Mutating a minibinder against a phage DNA-binding protein

The surface covered by the binder combined a largely hydrophobic helical patch with neighbouring strand residues and several charged side chains. It belonged to a DNA-binding protein from an uncultured Caudovirales phage, and the sequence used may represent one domain of that protein.

Target sequence: MISLDAKRIVKRFGGRIELWRRLSANGQHISVKTIEKWMERNSIPSARLLILMDLAKKEKLPLDLDEYTIKSK

Starting binder, 72 residues: STPQERATVRAGQLIIQRLQALHNLREERAKGPGSKRARAAKRVVESFERQMAAMAKVNPDLAQHFRMPMSQ

The predicted pose of the binder on its target:
């Protein structure tokens, strides 16, 4: 089973605080605590994946998900 | 939950499932390019791609998030 490397993805957006700031600026109200849980678990829920992909596109941050896959337990 | 929320969740699931299938295909090709197992793994990838294409047809705003070939 694979999942997405949340720590690396959050780092791609500039870290948990910067990701929160960018999400908020784009009308997405996902708390820093929620982002911290993604990093702690090193996984992103499927329900949030499209939000991040849309943000990456808006911010012109190339996000190739294939480069961020990891084996989950 | 709304139909839009369910579609968003399903789209995310399909993206992950296709990535898993691609990983499996790469492993099988490394063991034997063109083998029966590699061809079977490719058909699994194609099955998810068809499901993603079907979803994109009904939900055009989701199509931008699928790494699928555009029309040729």
């Amino acid at each position: 089973m694979i999942s997405l490397d949340a720590k690396r993805i959050v780092k791609r957006f500039g870290g948990r605080i910067e990701l929160w700031r960018r999400l908020s600026a784009n009308g997405q109200h996902i708390s820093v605590k929620t982002i911290e849980k993604w990093m702690e678990r090193n996984s992103i829920p499927s329900a949030r994946l499209l939000i991040l992909m849309d943000l990456a596109k808006k911010e012109k941050l190339p996000l190739d998900l294939d480069e961020y896959t990891i084996k989950s337990k | 939950s709304t139909p839009q929320e369910r579609a968003t969740v399903r789209a995310g699931q399909l993206i992950i499932q296709r990535l898993q299938a691609l990983h499996n295909l790469r492993e099988e090709r490394a063991k034997g390019p063109g083998s029966k197992r590699a061809r079977a793994a490719k058909r699994v990838v194609e099955s998810f791609e068809r499901q993603m294409a079907a979803m994109a047809k009904v939900n055009p705003d989701l199509a931008q998030h699928f790494r699928m070939p555009m029309s040729q």

The structures and binding effects described here, however plausible, were all computed rather than measured.

At the start, binder helix 1 supplied most of the interface. Its Thr8, Val9, Ala11, Ile15 and Ile16 covered target Leu4, Ala47, Leu49, Leu50 and Met53. Further along, Leu19 lay against target Leu65, Asp66 and Thr69, Gln20 hydrogen-bonded to the backbone of target Ile2, and Arg26 formed a salt bridge with target Asp66. From binder helix 3, His65 rested on target Leu50, Met53 and Asp54, while Arg67 paired with target Asp64. Each design was made from and compared with the baseline, the best binder up to that point.

1. For Q64D+P69L, the predicted binding outlook was positive. In binder helix 3, Gln64 had only grazed target Asp54 and Lys57, whereas Asp64 formed a salt bridge with the lysine. Leu69 reached target Met53 and Leu65, where proline had made no lasting contact. Either the charge pair or the added hydrophobic contact could have outweighed the loss of the binder's Arg67 salt bridge. This design became the baseline.

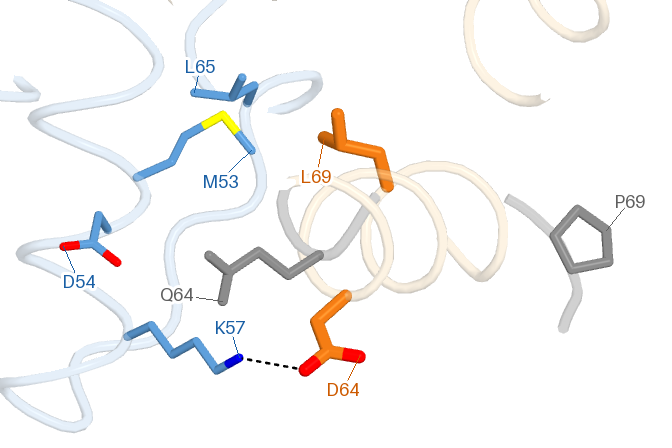
Q64D+P69L beside target Met53, Asp54, Lys57 and Leu65, with old side chains in gray, new ones in orange and target residues in blue. In every panel, a dashed line is a polar contact in that particular model; some don't hold up in repeat predictions, and the text doesn't count them.

2. The A11F mutant was expected to bind more avidly than the baseline. Both side chains at this helix 1 position touched target Leu50, but the aromatic ring presumably buried more of the leucine than a methyl group could. Although binder Leu62 lost its packing against target Leu50, and binder Leu69 left target Leu65, the mutation was kept.

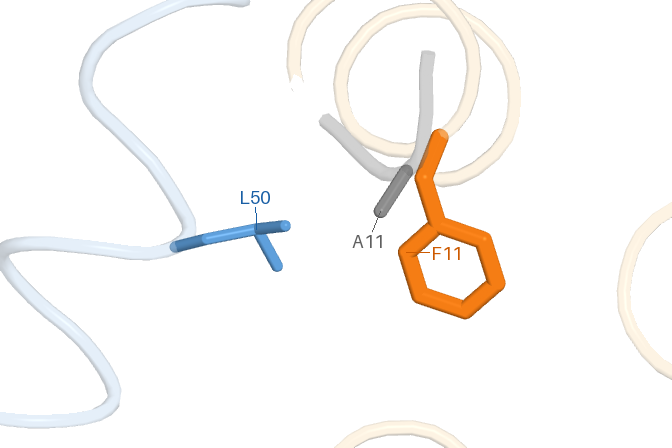
A11F beside target Leu50.

3. The R26V variant's predicted grip was far looser than before. Valine could not replace the salt bridge from helix 1 to target Asp66, and the binder adopted a different pose, with Val26 against target Met53 and Lys57. The charge pair may therefore have helped to position the helix. The baseline stood.

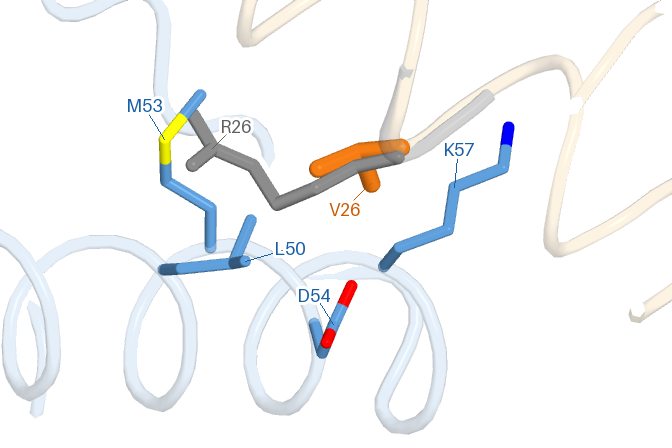
R26V with the old binder laid onto the new pose, showing target Leu50, Met53, Asp54 and Lys57.

4. With R26Q, modelled binding suffered. Glutamine, polar but shorter than arginine and uncharged, lost the bridge to target Asp66 and found no other stable partner. Together with the valine result, this suggested that the site needed a positive charge with long reach, and Arg26 stayed in the binder.

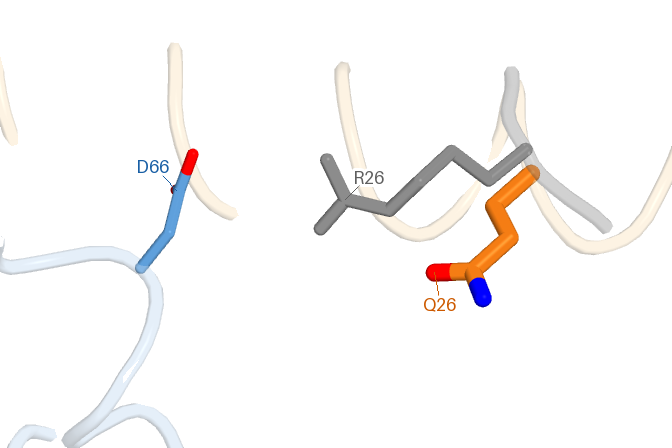
R26Q beside target Asp66.

5. The G12H+M68A+L69A variant's engagement with the target was predicted to fade sharply. No reliable placement of the binder emerged. In the baseline, binder Gly12 had sat close to target Ser46 and Leu49, while binder Met68 and Leu69 covered target Met53. Histidine may have crowded helix 1, and the alanines may have stripped hydrophobic contact from helix 3, but these effects could not be separated. All three mutations were discarded.

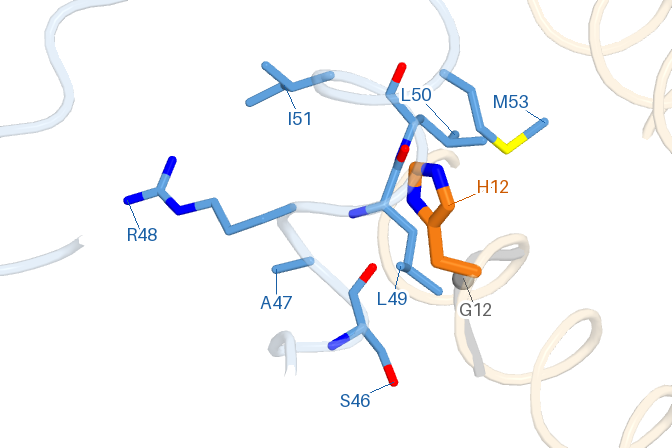
G12H with the variant laid onto the earlier pose, showing target Ser46 through Ile51 and Met53.

6. The binder bearing Q20I+Q72A was predicted to stick far worse than the baseline. Ile20 still touched target Ile2 but lost the hydrogen bond to its backbone and the contact with target Met1. In the binder's terminal loop, Ala72 gave up a hydrogen bond to the backbone of target Leu63 and most of the contact with target Asp64. Exposed backbone favors polar partners, so removing either amide could have been costly. Neither mutation was kept.

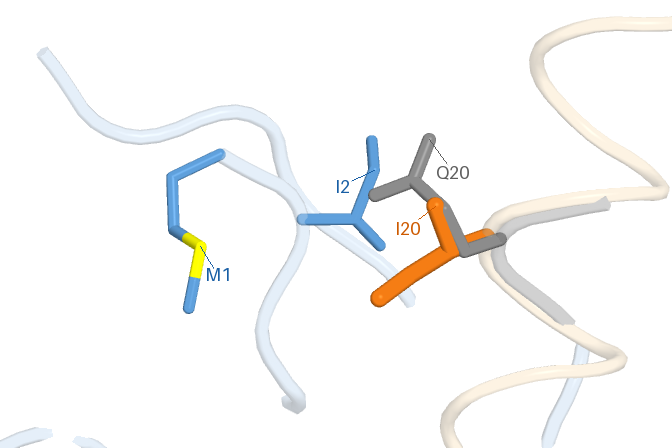
Q20I beside target Met1 and Ile2.

7. For Q20W alone, the computed binding outlook was negative. Tryptophan preserved contact with target Met1 and Ile2 but not the backbone hydrogen bond, and binder His65 drew away from target Asp54. Bulk apparently could not substitute for a well-placed amide beside this target strand, so the binder retained Gln20.

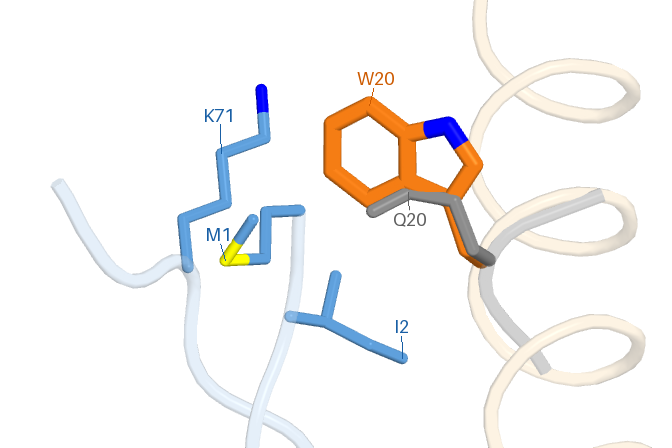
Q20W beside target Met1, Ile2 and Lys71.

8. The I15V+Q72N mutant was expected to bind far less avidly than the baseline. Each side chain lost just one carbon. Val15 still met target Leu49, but Asn72 no longer bonded to the backbone of target Leu63 and only brushed target Asp64. Insufficient reach at the binder's terminus was a plausible cause, although thinner packing under helix 1 could also have contributed. The pair was dropped.

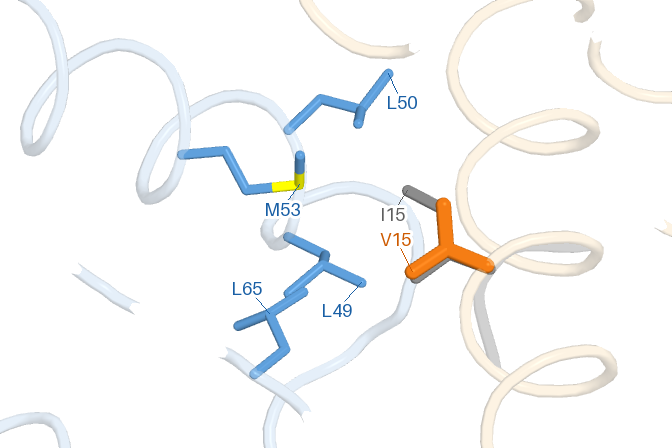
I15V among target Leu49, Leu50, Met53 and Leu65.

9. The H65K variant's modelled grip was tighter than before. Lysine preserved the helix 3 contacts with target Leu50, Met53 and Asp54 and added a salt bridge to the aspartate. Its hydrocarbon stem and charged tip seemed well suited to a hydrophobic patch with an acidic rim. The design became the baseline, even though binder Asp61 now lay near the like-charged target Asp54, binder Val9 left target Ala47, and binder Gln20 left target Met1.

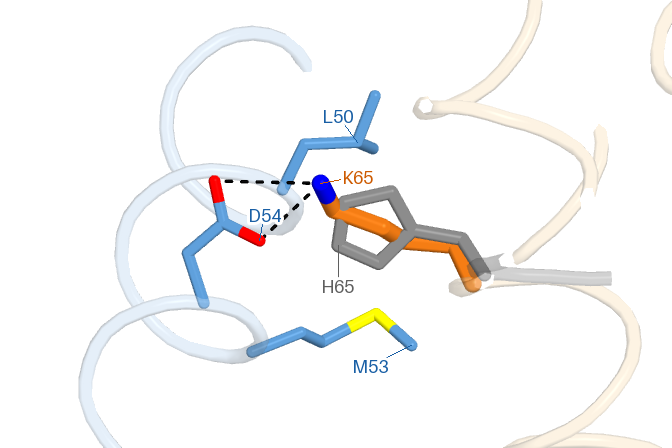
H65K beside target Leu50, Met53 and Asp54.

10. With T8A+P60A, predicted binding improved. Thr8 had rested on target Leu50, whereas Ala8 only skimmed target Ser46, Ala47 and Leu50, and the adjacent binder Val9 regained target Ala47. Position 60 had no persistent target contact in either form. Alanine generally suits helices better than threonine or proline and may have steadied binder helices 1 and 3, but the contacts alone gave no clear explanation. Both mutations were carried forward.

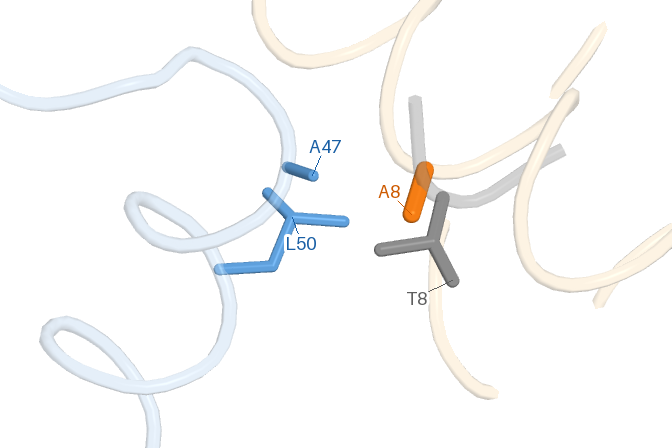
T8A beside target Ala47 and Leu50.

11. The I15N variant's engagement was computed to weaken greatly. Ile15 had lain against target Leu49, and with asparagine the binder could not be placed with confidence. Burying an amide against hydrocarbon sacrifices hydrogen bonds to water without replacing them, which probably accounted for the loss. Isoleucine was retained.

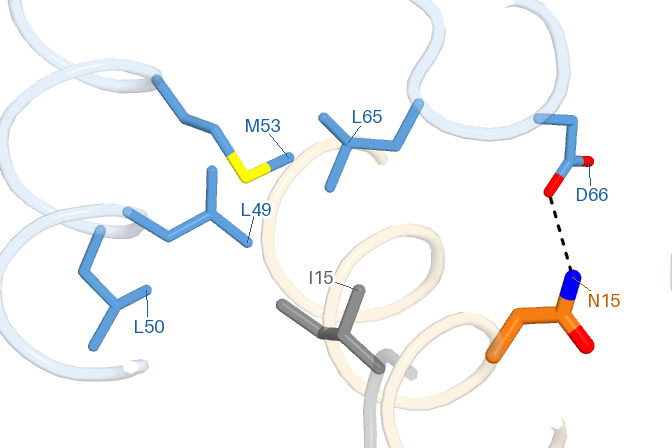
I15N among target Leu49, Leu50, Met53, Leu65 and Asp66.

12. The binder bearing L19F+L62M+L69P was expected to adhere much more poorly than the baseline. Its bound arrangement was too uncertain to interpret. Previously, Leu19 had contacted target Asp66 and Thr69, Leu62 had grazed target Leu50, and Leu69 had covered target Met53. A ring might have fitted badly on helix 1, or proline might have disturbed helix 3, but no single mutation could be blamed. The baseline was unchanged.

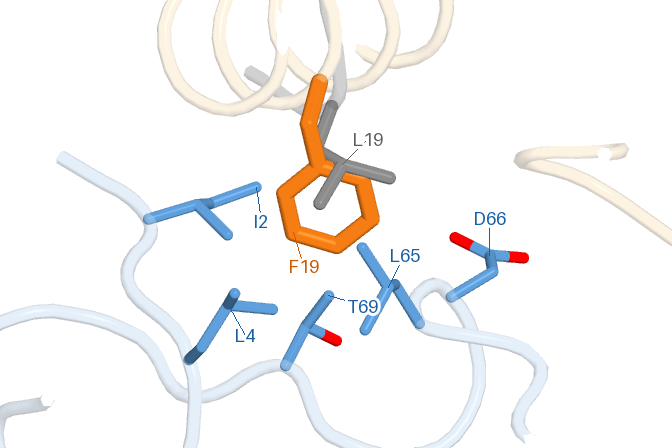
L19F among target Ile2, Leu4, Leu65, Asp66 and Thr69.

13. For D64W, the predicted binding outlook was about neutral. Binder Asp64 had paired with target Lys57 while sitting near the like charge of target Asp54. Tryptophan removed both interactions and spread over target Met53, Asp54 and Lys57, while binder Lys65 and Met68 lost packing against target Asp54 and Lys57, respectively. Gains and losses apparently cancelled, and aspartate stayed.

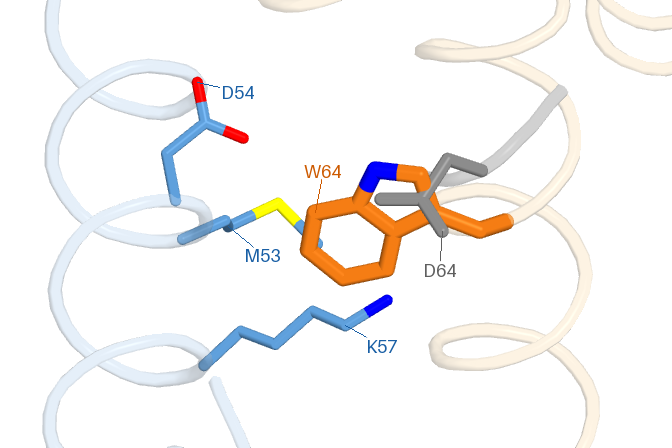
D64W beside target Met53, Asp54 and Lys57.

14. The A8Y+G12N mutant was predicted to bind much less avidly than the baseline. Both small helix 1 residues had touched the target only lightly. Tyr8 found no stable partner, whereas Asn12 met target Ser46 and Leu50 and hydrogen-bonded to the serine's backbone. However, binder Val9 and Ile15 lost target Ala47 and Leu49, respectively. As in design 5, a larger residue at position 12 may have propped the helix away, although neither design isolated that effect. Both mutations were rejected.

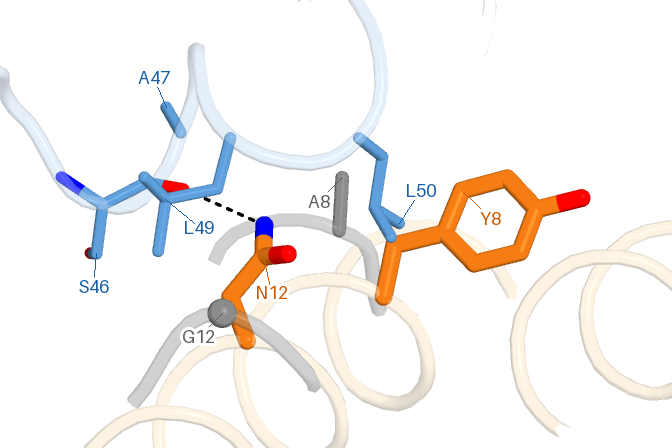
A8Y+G12N beside target Ser46, Ala47, Leu49 and Leu50.

15. The R10E+V58N variant's computed grip was scarcely tighter or looser than before. Neither position, in binder helices 1 and 2 respectively, engaged the target before or after, which probably explained why even a charge reversal was tolerated. Binder Gln20 regained target Met1 without evident benefit, and the baseline stood.

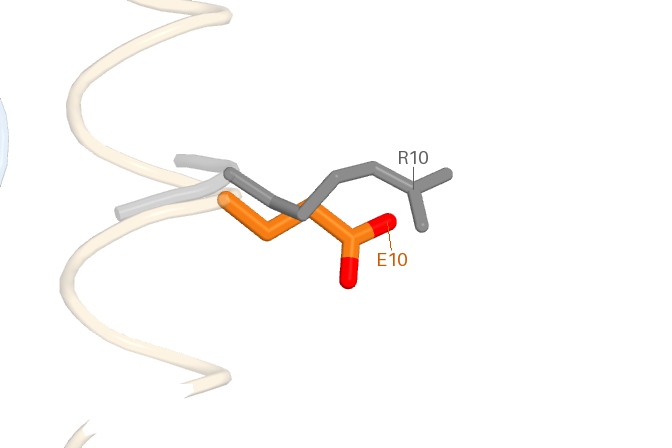
R10E, with no target residue close enough to be drawn.

16. With D61E, modelled binding was essentially unaffected. The longer side chain on helix 3 still placed a negative charge near target Asp54, so any repulsion presumably persisted. Binder Gln20 again picked up target Met1, but the mutation was not adopted.

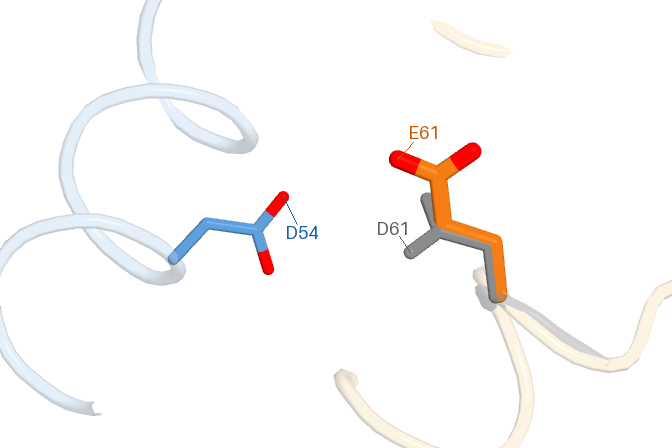
D61E beside target Asp54.

17. The A8R+A53Q+L69V variant's engagement was expected to intensify. Where alanine had hardly reached the surface, Arg8 lay across target Leu50 and formed a salt bridge with target Asp54. Position 53 in binder helix 2 remained out of contact, and Val69 kept only a trace of leucine's contact with target Met53. Elsewhere in the binder, Ile15 gained target Met53, Gln20 recovered target Met1, Gln72 bonded to the backbone of target Leu65, and Asp64 was no longer close to target Asp54. Arginine seemed a likely contributor but was not tested alone. All three mutations entered the baseline.

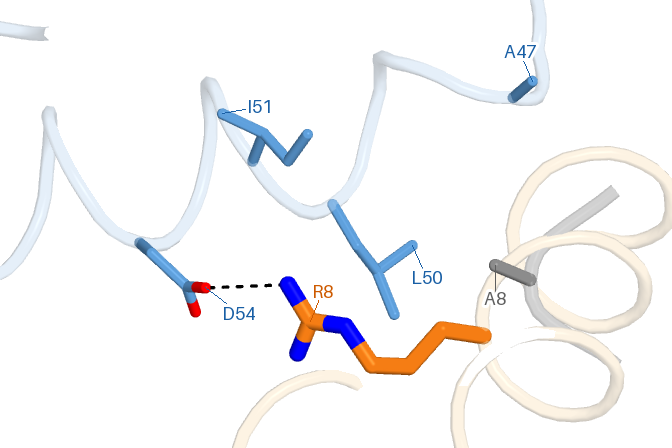
A8R beside target Ala47, Leu50, Ile51 and Asp54.

18. The binder bearing L19W+Q20I was predicted to stick worse than the baseline. Leu19 had contacted target Asp66 and Thr69, whereas Trp19 spanned target Ile2, Ser3, Leu4, Leu65 and Thr69 and hydrogen-bonded to the threonine. Ile20 again forfeited target Met1 and the backbone bond to target Ile2. The binder also lost the packing of Ile16 on target Leu4 and of Asp64 on target Lys57, along with a salt bridge from its Glu27 to target Lys71. The broader footprint of tryptophan apparently did not repay these losses, and the pair was discarded.

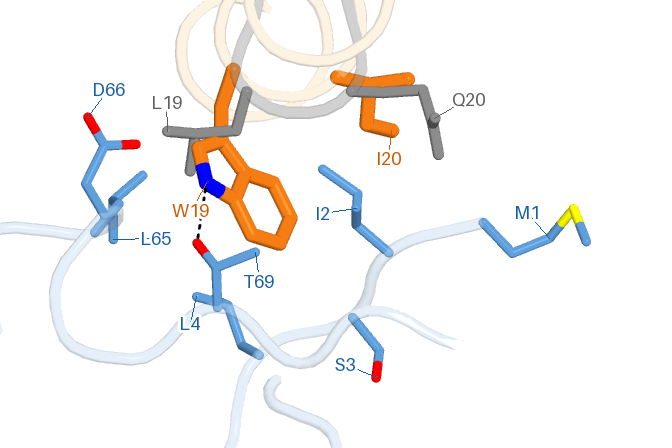
L19W+Q20I among target Met1 through Leu4, Leu65, Asp66 and Thr69.

Design 17 was the best overall, with a confidently modelled interface and far better predicted binding than the starting binder, from which it differed by T8R+A11F+A53Q+P60A+Q64D+H65K+P69V.

Final sequence: STPQERARVRFGQLIIQRLQALHNLREERAKGPGSKRARAAKRVVESFERQMQAMAKVNADLADKFRMVMSQ

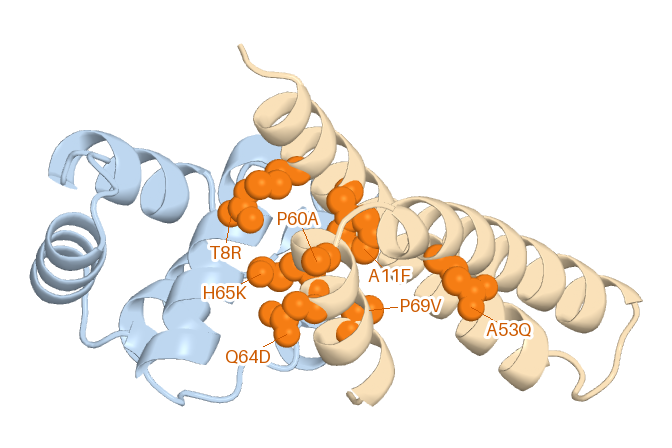
The whole final complex, with the target in pale blue, the binder in pale orange and side chains that differ from the start as orange spheres.

The predictions favored a binder that covered the hydrophobic patch at target Leu49, Leu50 and Met53, with an aromatic ring at binder position 11 and isoleucine at 15, supported by nonpolar side chains at 9, 16, 19 and 68. Around this patch they favored long, complementary charges: Arg26 for target Asp66, and Lys65 and probably Arg8 for target Asp54. Binder position 64 could meet target Lys57 with either aspartate or tryptophan. Glutamine at binder position 20 and, less certainly, at 72 appeared valuable for hydrogen bonding to the target's backbone.

The predictions disfavored removing the charge at binder position 26, placing a polar residue at 15, or exchanging the amide at 20 for hydrophobic bulk. On the weaker evidence of combined mutations, they also disfavored shortening residue 72 and enlarging residue 12 or 19, since added contacts brought no predicted gain when established ones in helix 1 were displaced along with them.